# Reading a nanobody interface on a Bradyrhizobium DNA methyltransferase

The surface this nanobody covers is mostly helical, with a short loop between the helical stretches, and it mixes hydrophobic side chains with polar and charged ones. It belongs to an adenine-specific, site-specific DNA methyltransferase from Bradyrhizobium, and the sequence shown may be just one domain.

Target sequence: MTNTDLIEQSFAIAWSVLERTGELGEPNWSANFLLDEIIERFRCGERRRLVLSNYAIDAYRRQPIKLVS

Starting nanobody (VHH): QVKLEESGGGLVQAGRSLRLSCAASEHTSDIIVMGWFRQAPGKERESVAVILTRNDGTSYADSVKGRFTISRDNAKKTLYLQMNSLKPEDTAVYYCAARSLENPYTPSWGQGTQVTVSS

Here is the predicted structure of the unmutated complex.
């Protein structure tokens, strides 16, 4: 299992949760935001998949700009 | 750097269909998300659809839901956009985009393909 696999798996979990709850806004912005958050936390040393995905979900839910287009 | 090449655009009558293709080459193993954007003359570029490469999860702009379908062929590393029930307001240059872990902050873009929908 590679570091790429961990980031992809964490992103897929975060995306799936937000999609199922109807929270996803603009799709390319949303994908880029979640990836940026996961990669940043990964660079800070986090290696637990569910911790990475939950961090990204929590950060996404705090963003007021997803209420615009 | 991922290289992207769009094709399949053209002139089509309203109510008809088109299928766009985007071939990805070089460094494709690290692509984690792909998407389609479009830009009409005098307007800002807007997102149309996105697909995740790991689980094929998709999301669409409200303006195209139910009419457009994003998909991909994993073996050929090709992204598709099936555009049904086309309207004149779908007229735009359509761009393919891919995000990879090689350049996580800079997505790769194709050159664009023109779609013109006549009434």
């Amino acid at each position: 299992m590679t570091n790429t696999d961990l980031i992809e798996q964490s992103f897929a979990i975060a995306w799936s949760v937000l999609e199922r709850t109807g929270e996803l806004g603009e799709p390319n912005w949303s994908a880029n935001f979640l990836l940026d958050e996961i990669i940043e936390r990964f660079r800070c040393g986090e290696r637990r998949r569910l911790v990475l995905s939950n961090y990204a979900i929590d950060a996404y839910r705090r963003q007021p700009i997803k209420l615009v287009s | 750097q991922v290289k992207l090449e769009e094709s399949g655009g053209g002139l089509v009558q309203a109510g008809r269909s088109l299928r766009l293709s985007c071939a990805a080459s070089e460094h494709t193993s690290d692509i984690i998300v792909m998407g389609w954007f479009r830009q009409a003359p005098g307007k800002e570029r807007e997102s149309v659809a996105v697909i995740l490469t790991r689980n094929d999860g998709t999301s669409y702009a409200d303006s195209v839901k139910g009419r457009f379908t994003i998909s991909r062929d994993n073996a050929k590393k090709t992204l598709y956009l099936q555009m049904n029930s086309l309207k004149p307001e779908d007229t735009a240059v359509y761009y393919c985009a891919a995000r990879s872990l090689e350049n996580p902050y800079t997505p790769s873009w194709g050159q664009g393909t023109q779609v013109t929908v006549s009434s």

Every structure and outcome here is a computer prediction, and none has been measured in a laboratory. Residues are numbered sequentially along each chain, not by an antibody scheme. Each trial makes one substitution in the baseline, meaning the best design so far.

## Trial 1: L to F at position 52

The binder's L52, in CDR2, rests against the target's F11 and W15. What happens when it becomes aromatic?

Result: The substitution is predicted to be damaging, and the starting design remains the baseline. The variant cannot be placed reliably on the target. Aromatic rings often pair well, but phenylalanine may be too bulky for the space that leucine fills.

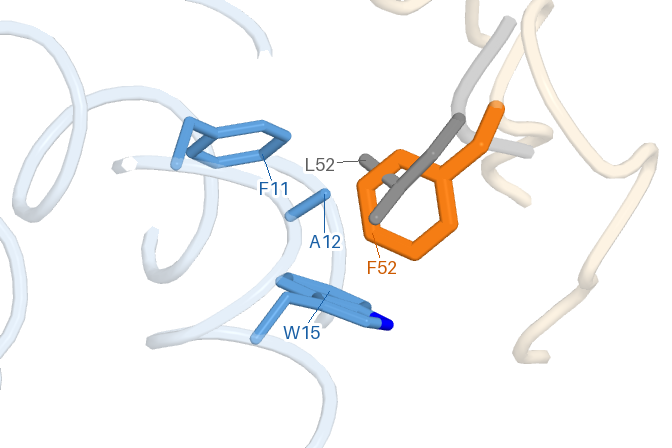
L to F at position 52 beside target F11, A12 and W15, with the old side chain gray, the new one orange and target residues blue. Here and below, any dashes link polar atoms that lie close in one sampled model; a bond that most other predictions lack is treated as absent in the text.

## Trial 2: I to L at position 31

In CDR1, the binder's I31 only grazes the target's E8. How does its isomer leucine fare?

Result: This variant is expected to be a weaker binder and is set aside. Its position on the target is uncertain. So faint an original contact explains little, though isoleucine's branch near the backbone may help shape CDR1.

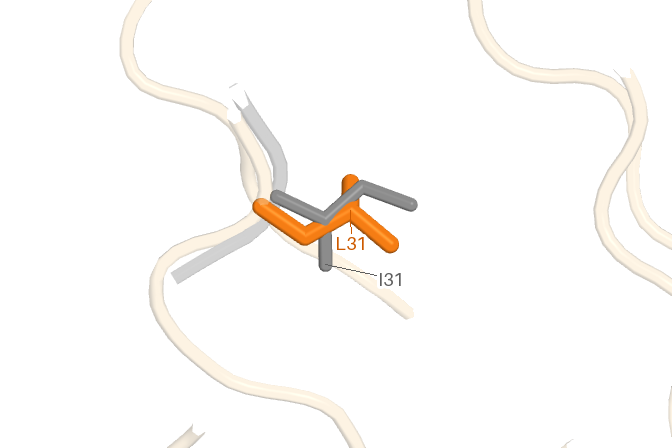
I to L at position 31, overlaid on the baseline pose, with no target residue near enough to draw.

## Trial 3: G to I at position 57

The binder's G57, in CDR2, brushes the target's W15. What does a hydrophobic side chain do here?

Result: Isoleucine is predicted to be damaging, so glycine stays. No dependable binding arrangement emerges. The side chain may crowd its surroundings, or CDR2 may need a backbone shape that glycine adopts more easily.

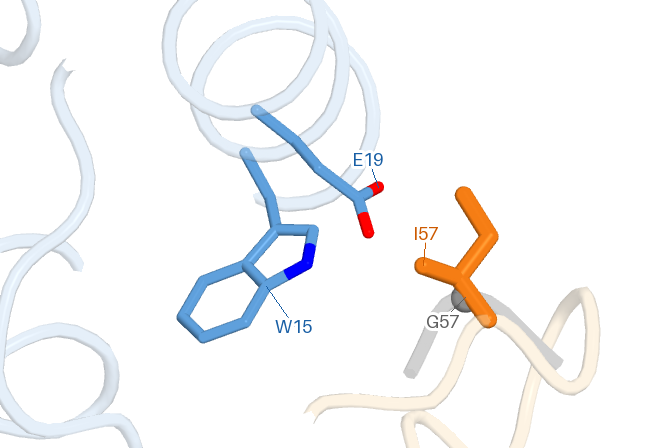
I in place of G at position 57, with target W15 and E19.

## Trial 4: R to A at position 54

The binder's R54, in CDR2, lies against the target's E8 and Q9 and forms a salt bridge with E8. What follows from cutting it back to alanine?

Result: The change is predicted to be advantageous, and this design becomes the baseline. A54 still touches E8, but the salt bridge and the Q9 contact are gone. Elsewhere, binder N55 gains a hydrogen bond to target S16, while binder S47 loses its hydrogen bond and packing with target E26. A smaller residue may let CDR2 settle more comfortably, outweighing a salt bridge that competes with water.

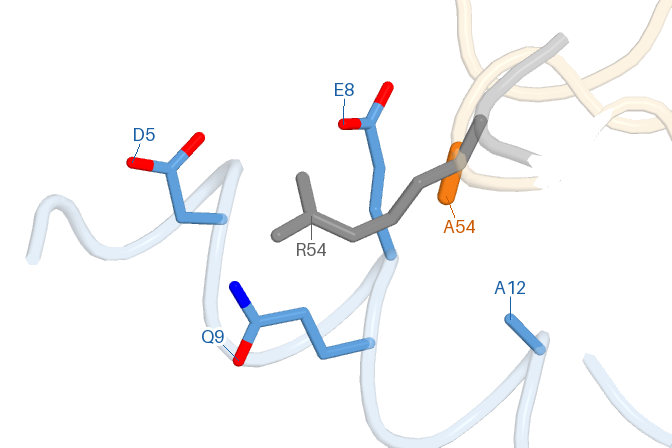
R to A at position 54, with target D5, E8, Q9 and A12.

## Trial 5: L to W at position 52

In the current baseline, binder L52 contacts the target's F11, A12 and W15. How does tryptophan compare?

Result: A much weaker binder is expected, and leucine is kept. The prediction offers no trustworthy pose. Together with the phenylalanine result, this suggests that the space against the helix is too tight for an aromatic ring.

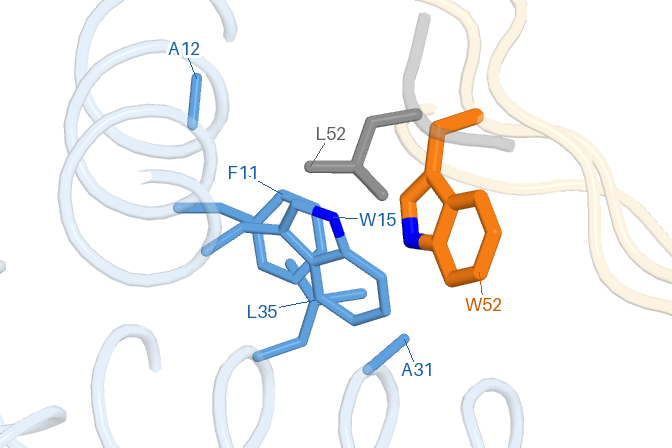
L to W at position 52, with target F11, A12, W15, A31 and L35.

## Trial 6: Y to F at position 105

The binder's Y105, in CDR3, leans on the target's R43. What is the effect of removing its hydroxyl group?

Result: The substitution is predicted to be damaging and is not carried forward. F105 still meets R43, and binder S47 even regains its hydrogen bond to target E26, so the contacts do not explain the outcome. Tyrosine's polar tip may suit this charged neighborhood better.

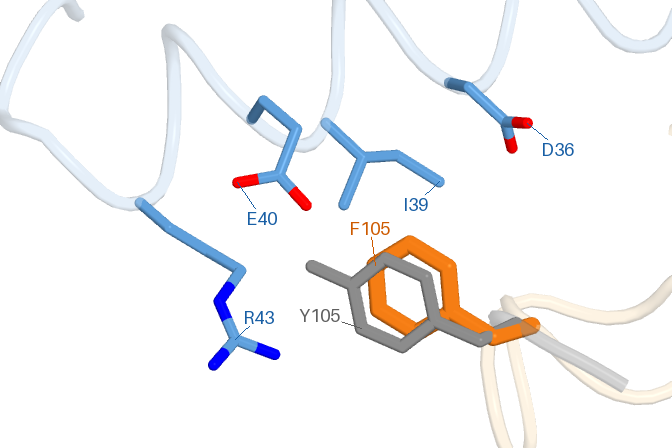
Y to F at position 105, with target D36, I39, E40 and R43.

## Trial 7: S to D at position 59

The binder's S59, in CDR2, sits against the target's W15 and P27. What does a negative charge do there?

Result: With aspartate, the design is expected to be a weaker binder, and the baseline is unchanged. How the variant would dock is unclear. A short, charged side chain is probably costly to shield from water beside these hydrophobic rings, and the target's nearby E26 may repel it.

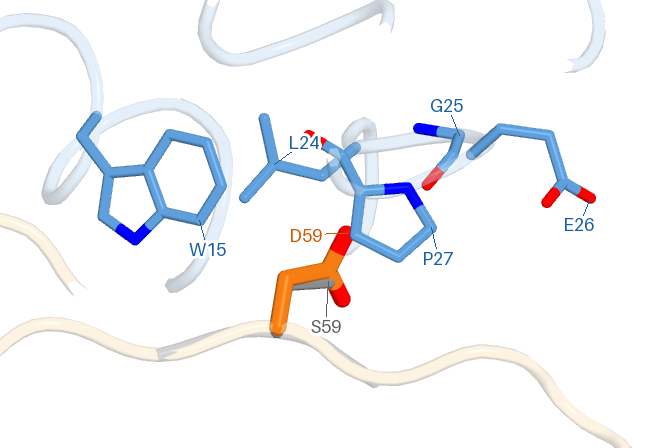
S to D at position 59, overlaid on the baseline pose, with target W15, L24, G25, E26 and P27.

## Trial 8: Y to M at position 105

Binder Y105 again starts in contact with the target's R43. How does flexible, nonaromatic methionine perform?

Result: Methionine is predicted to be damaging, so tyrosine stays. The complex no longer takes a well-defined form. Both replacements tried here lack a hydroxyl and this one also lacks the ring, which suggests that hydrophobic bulk alone is not enough.

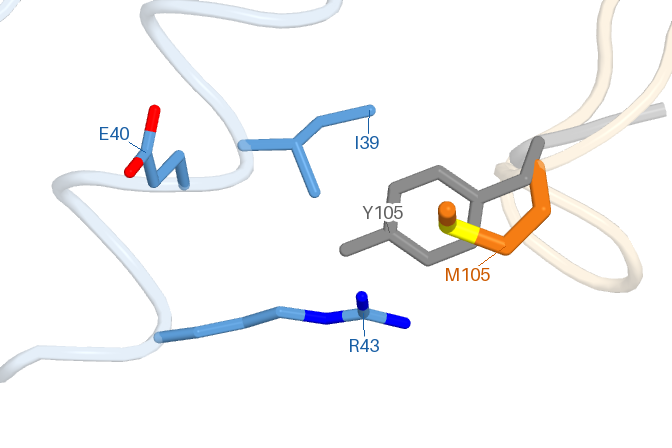
Y to M at position 105, with target I39, E40 and R43.

## Trial 9: S to Q at position 59

Binder S59 touches the target's W15 and P27. What happens with a longer, neutral, polar side chain?

Result: Glutamine is predicted to be strongly advantageous and joins A54 in the baseline. Q59 keeps the W15 and P27 contacts, adds packing against target L24, and hydrogen-bonds to the backbone of L24 and G25. Binder N55 also shifts its hydrogen bond from target S16 to the backbone of A12. Glutamine appears long enough to lie along the rings and reach the target's loop with its amide, without bringing aspartate's charge.

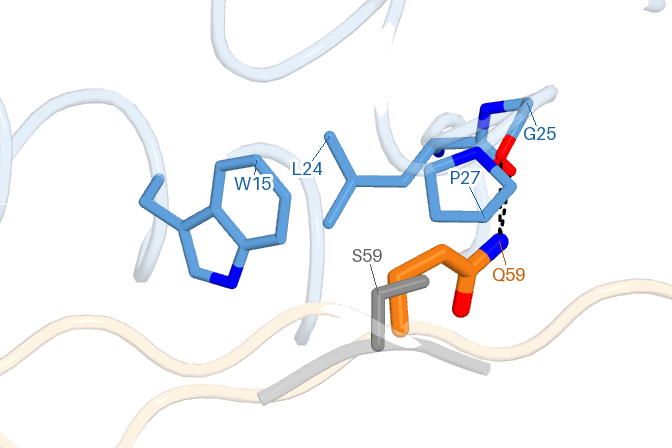
S to Q at position 59, with target W15, L24, G25 and P27.

## Trial 10: P to W at position 107

The binder's P107, in CDR3, makes no lasting contact with the target. What does a large aromatic residue do in its place?

Result: The variant is expected to be a much stronger binder, and it becomes the baseline. W107 hydrogen-bonds to the target's N28 and N32. Elsewhere, binder D30 gains a hydrogen bond to target T4, binder V33 meets target F11, and binder S47 recovers its hydrogen bond to target E26. Tryptophan probably spans a gap that proline leaves open, offering polar partners to the asparagines and steadying the wider interface.

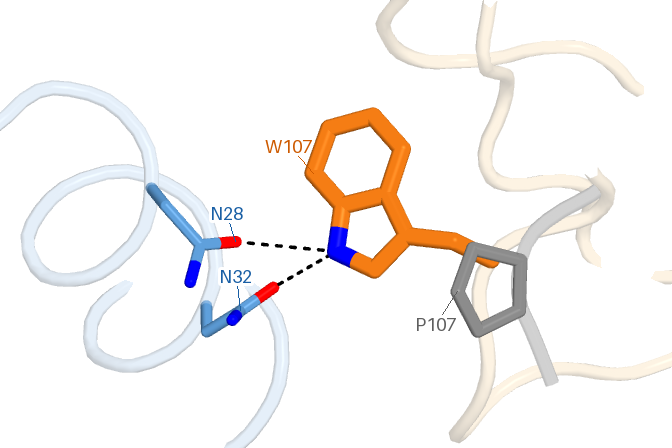
P to W at position 107, with target N28 and N32.

## Trial 11: V to L at position 50

The binder's V50, in CDR2, nestles against the target's W15 and P27. How does one more carbon affect the design?

Result: This change is predicted to be severely damaging, and valine is retained. No convincing placement is found for the variant. The fit is probably already snug, so leucine's extra reach may push the surfaces apart.

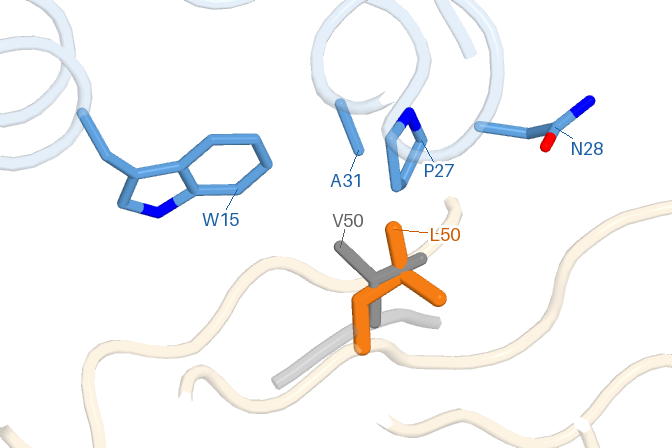
V to L at position 50, with target W15, P27, N28 and A31.

## Trial 12: L to I at position 52

Binder L52 covers the target's F11, A12 and W15. What happens when its branching changes but its size does not?

Result: Isoleucine is predicted to be tolerated, with essentially no change, so the baseline keeps leucine. I52 touches the same target residues, although the hydrogen bonds from binder D30 to target T4 and from binder T53 to target E8 disappear. Set beside the aromatic variants, this suggests that size matters more here than exact branching.

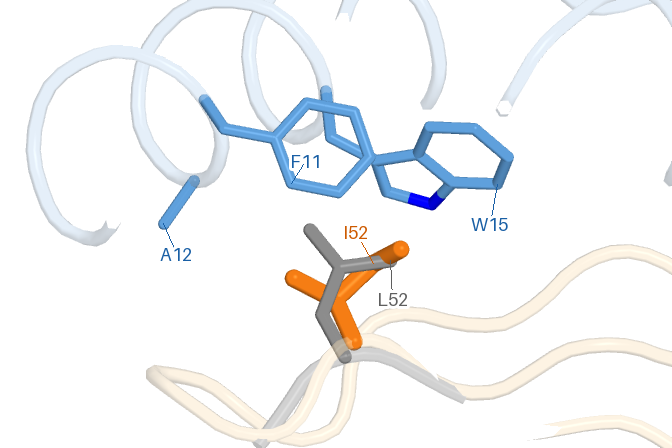
L to I at position 52, with target F11, A12 and W15.

## Trial 13: I to L at position 31

Binder I31 still only skims the target's E8. How does leucine fare now that the baseline carries A54, Q59 and W107?

Result: A far weaker binder is expected, and isoleucine stays. L31 makes the same faint contact with E8, but binder D30 loses its hydrogen bond to target T4, and binder L101 loses contact with target I39. The effect therefore seems indirect, perhaps through the shape of CDR1, which would also fit the earlier trial of this substitution.

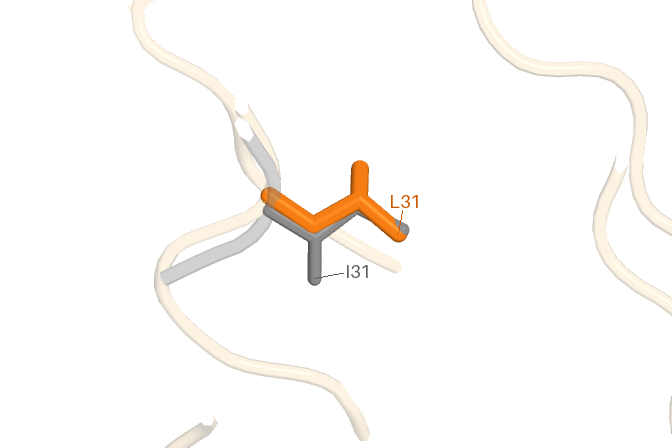
I to L at position 31, with no target residue within drawing range.

## Trial 14: P to S at position 104

In CDR3, the binder's P104 lightly touches the target's D36 and I39. What comes of replacing it with serine?

Result: Serine is predicted to be damaging and is not adopted. S104 has no persistent target contact. Binder W107 gains packing against target N32, but binder D30 loses its hydrogen bond to target T4 and binder V33 parts from target F11. Proline's rigidity may help hold CDR3 in a useful shape.

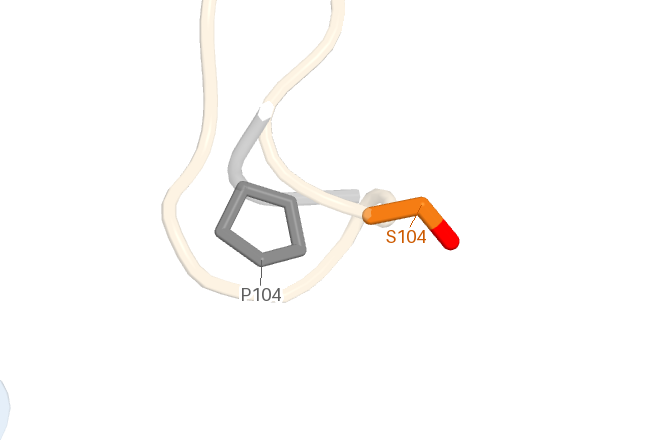
P to S at position 104, with the baseline binder overlaid on the variant's pose and no target residue close enough to show.

## Trial 15: G to R at position 57

Binder G57 now makes glancing contact with the target's W15 and E19. What does a long, positively charged side chain do here?

Result: The design is expected to be a much weaker binder, so glycine remains. R57 does form a salt bridge with E19, and binder Y105 gains contact with target R43. However, binder N55 loses its packing and backbone hydrogen bond with target A12, and binder V33 loses contact with target F11. Making room for a side chain may displace CDR2, at a cost the salt bridge cannot repay.

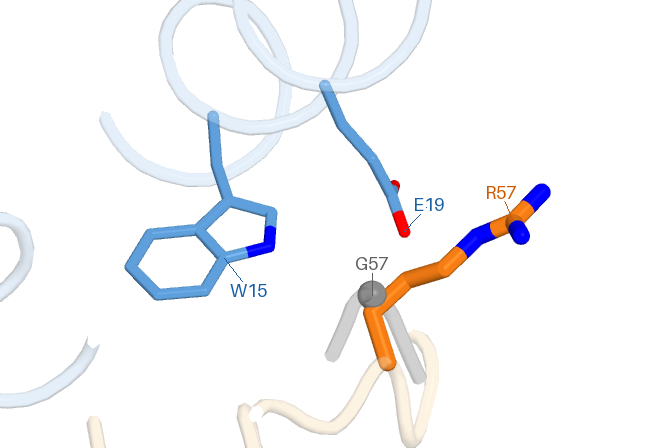
G to R at position 57, with target W15 and E19.

## Trial 16: G to T at position 57

Binder G57 just reaches the target's W15 and E19. How does small, polar threonine compare?

Result: Threonine is predicted to be highly damaging, and the baseline stands. The variant has no reliably predicted pose. Hydrophobic, charged and polar replacements all fare worse here, which points to a need for glycine's small size or backbone freedom.

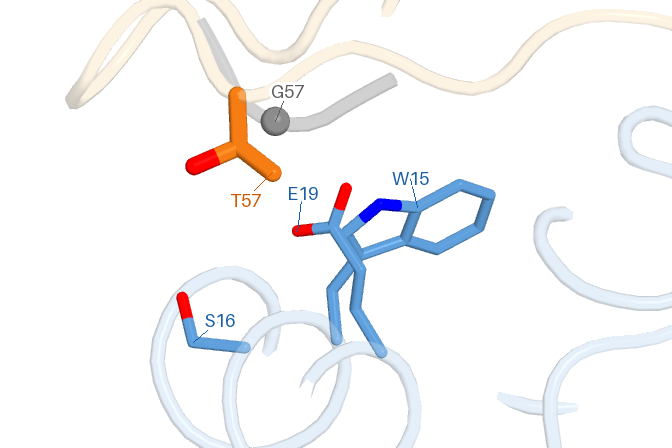
G to T at position 57, with target W15, S16 and E19.

## The best design and what this target wants

The best design combines R to A at position 54, S to Q at position 59 and P to W at position 107. Its interface is predicted with confidence, and it is expected to be a much stronger binder than the starting nanobody.

Final sequence: QVKLEESGGGLVQAGRSLRLSCAASEHTSDIIVMGWFRQAPGKERESVAVILTANDGTQYADSVKGRFTISRDNAKKTLYLQMNSLKPEDTAVYYCAARSLENPYTWSWGQGTQVTVSS

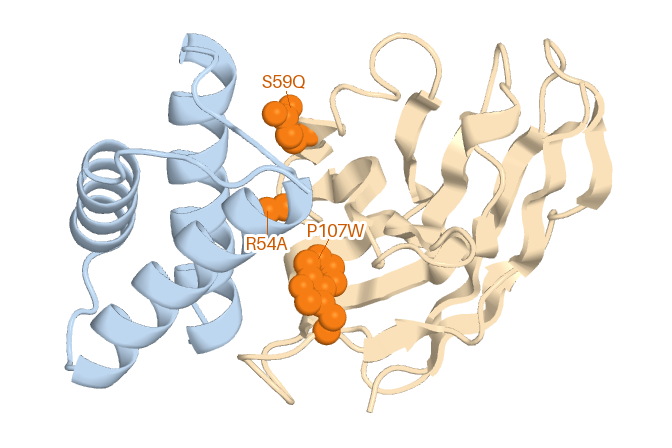
The whole final complex, with the target pale blue, the binder pale orange and the side chains that differ from the start as orange spheres.

The predictions favor closely fitted aliphatic side chains over the target's hydrophobic patch of F11, W15 and P27: valine at binder position 50 and leucine or isoleucine at 52. Binder I32, V33, L101 and Y105 extend the coverage across target I7, F11, L35 and I39. Binder R99 pairs with target N32 and D36, although that position is never varied.

Around this core, the predictions favor neutral side chains that can reach hydrogen-bonding partners. Glutamine at binder position 59 meets the backbone of target L24 and G25, and tryptophan at 107 meets target N28 and N32. At 54, small alanine is preferred to arginine. The binder's I31, G57 and P104 are worth keeping despite little direct contact, probably because they shape the loops, and tyrosine outperforms both alternatives tried at 105.

The predictions disfavor extra bulk at binder positions 50 and 52, aspartate at 59 and every side chain tried at 57. They also caution against choosing a residue for its salt bridge alone: at both 54 and 57, the version without one is expected to be the stronger binder.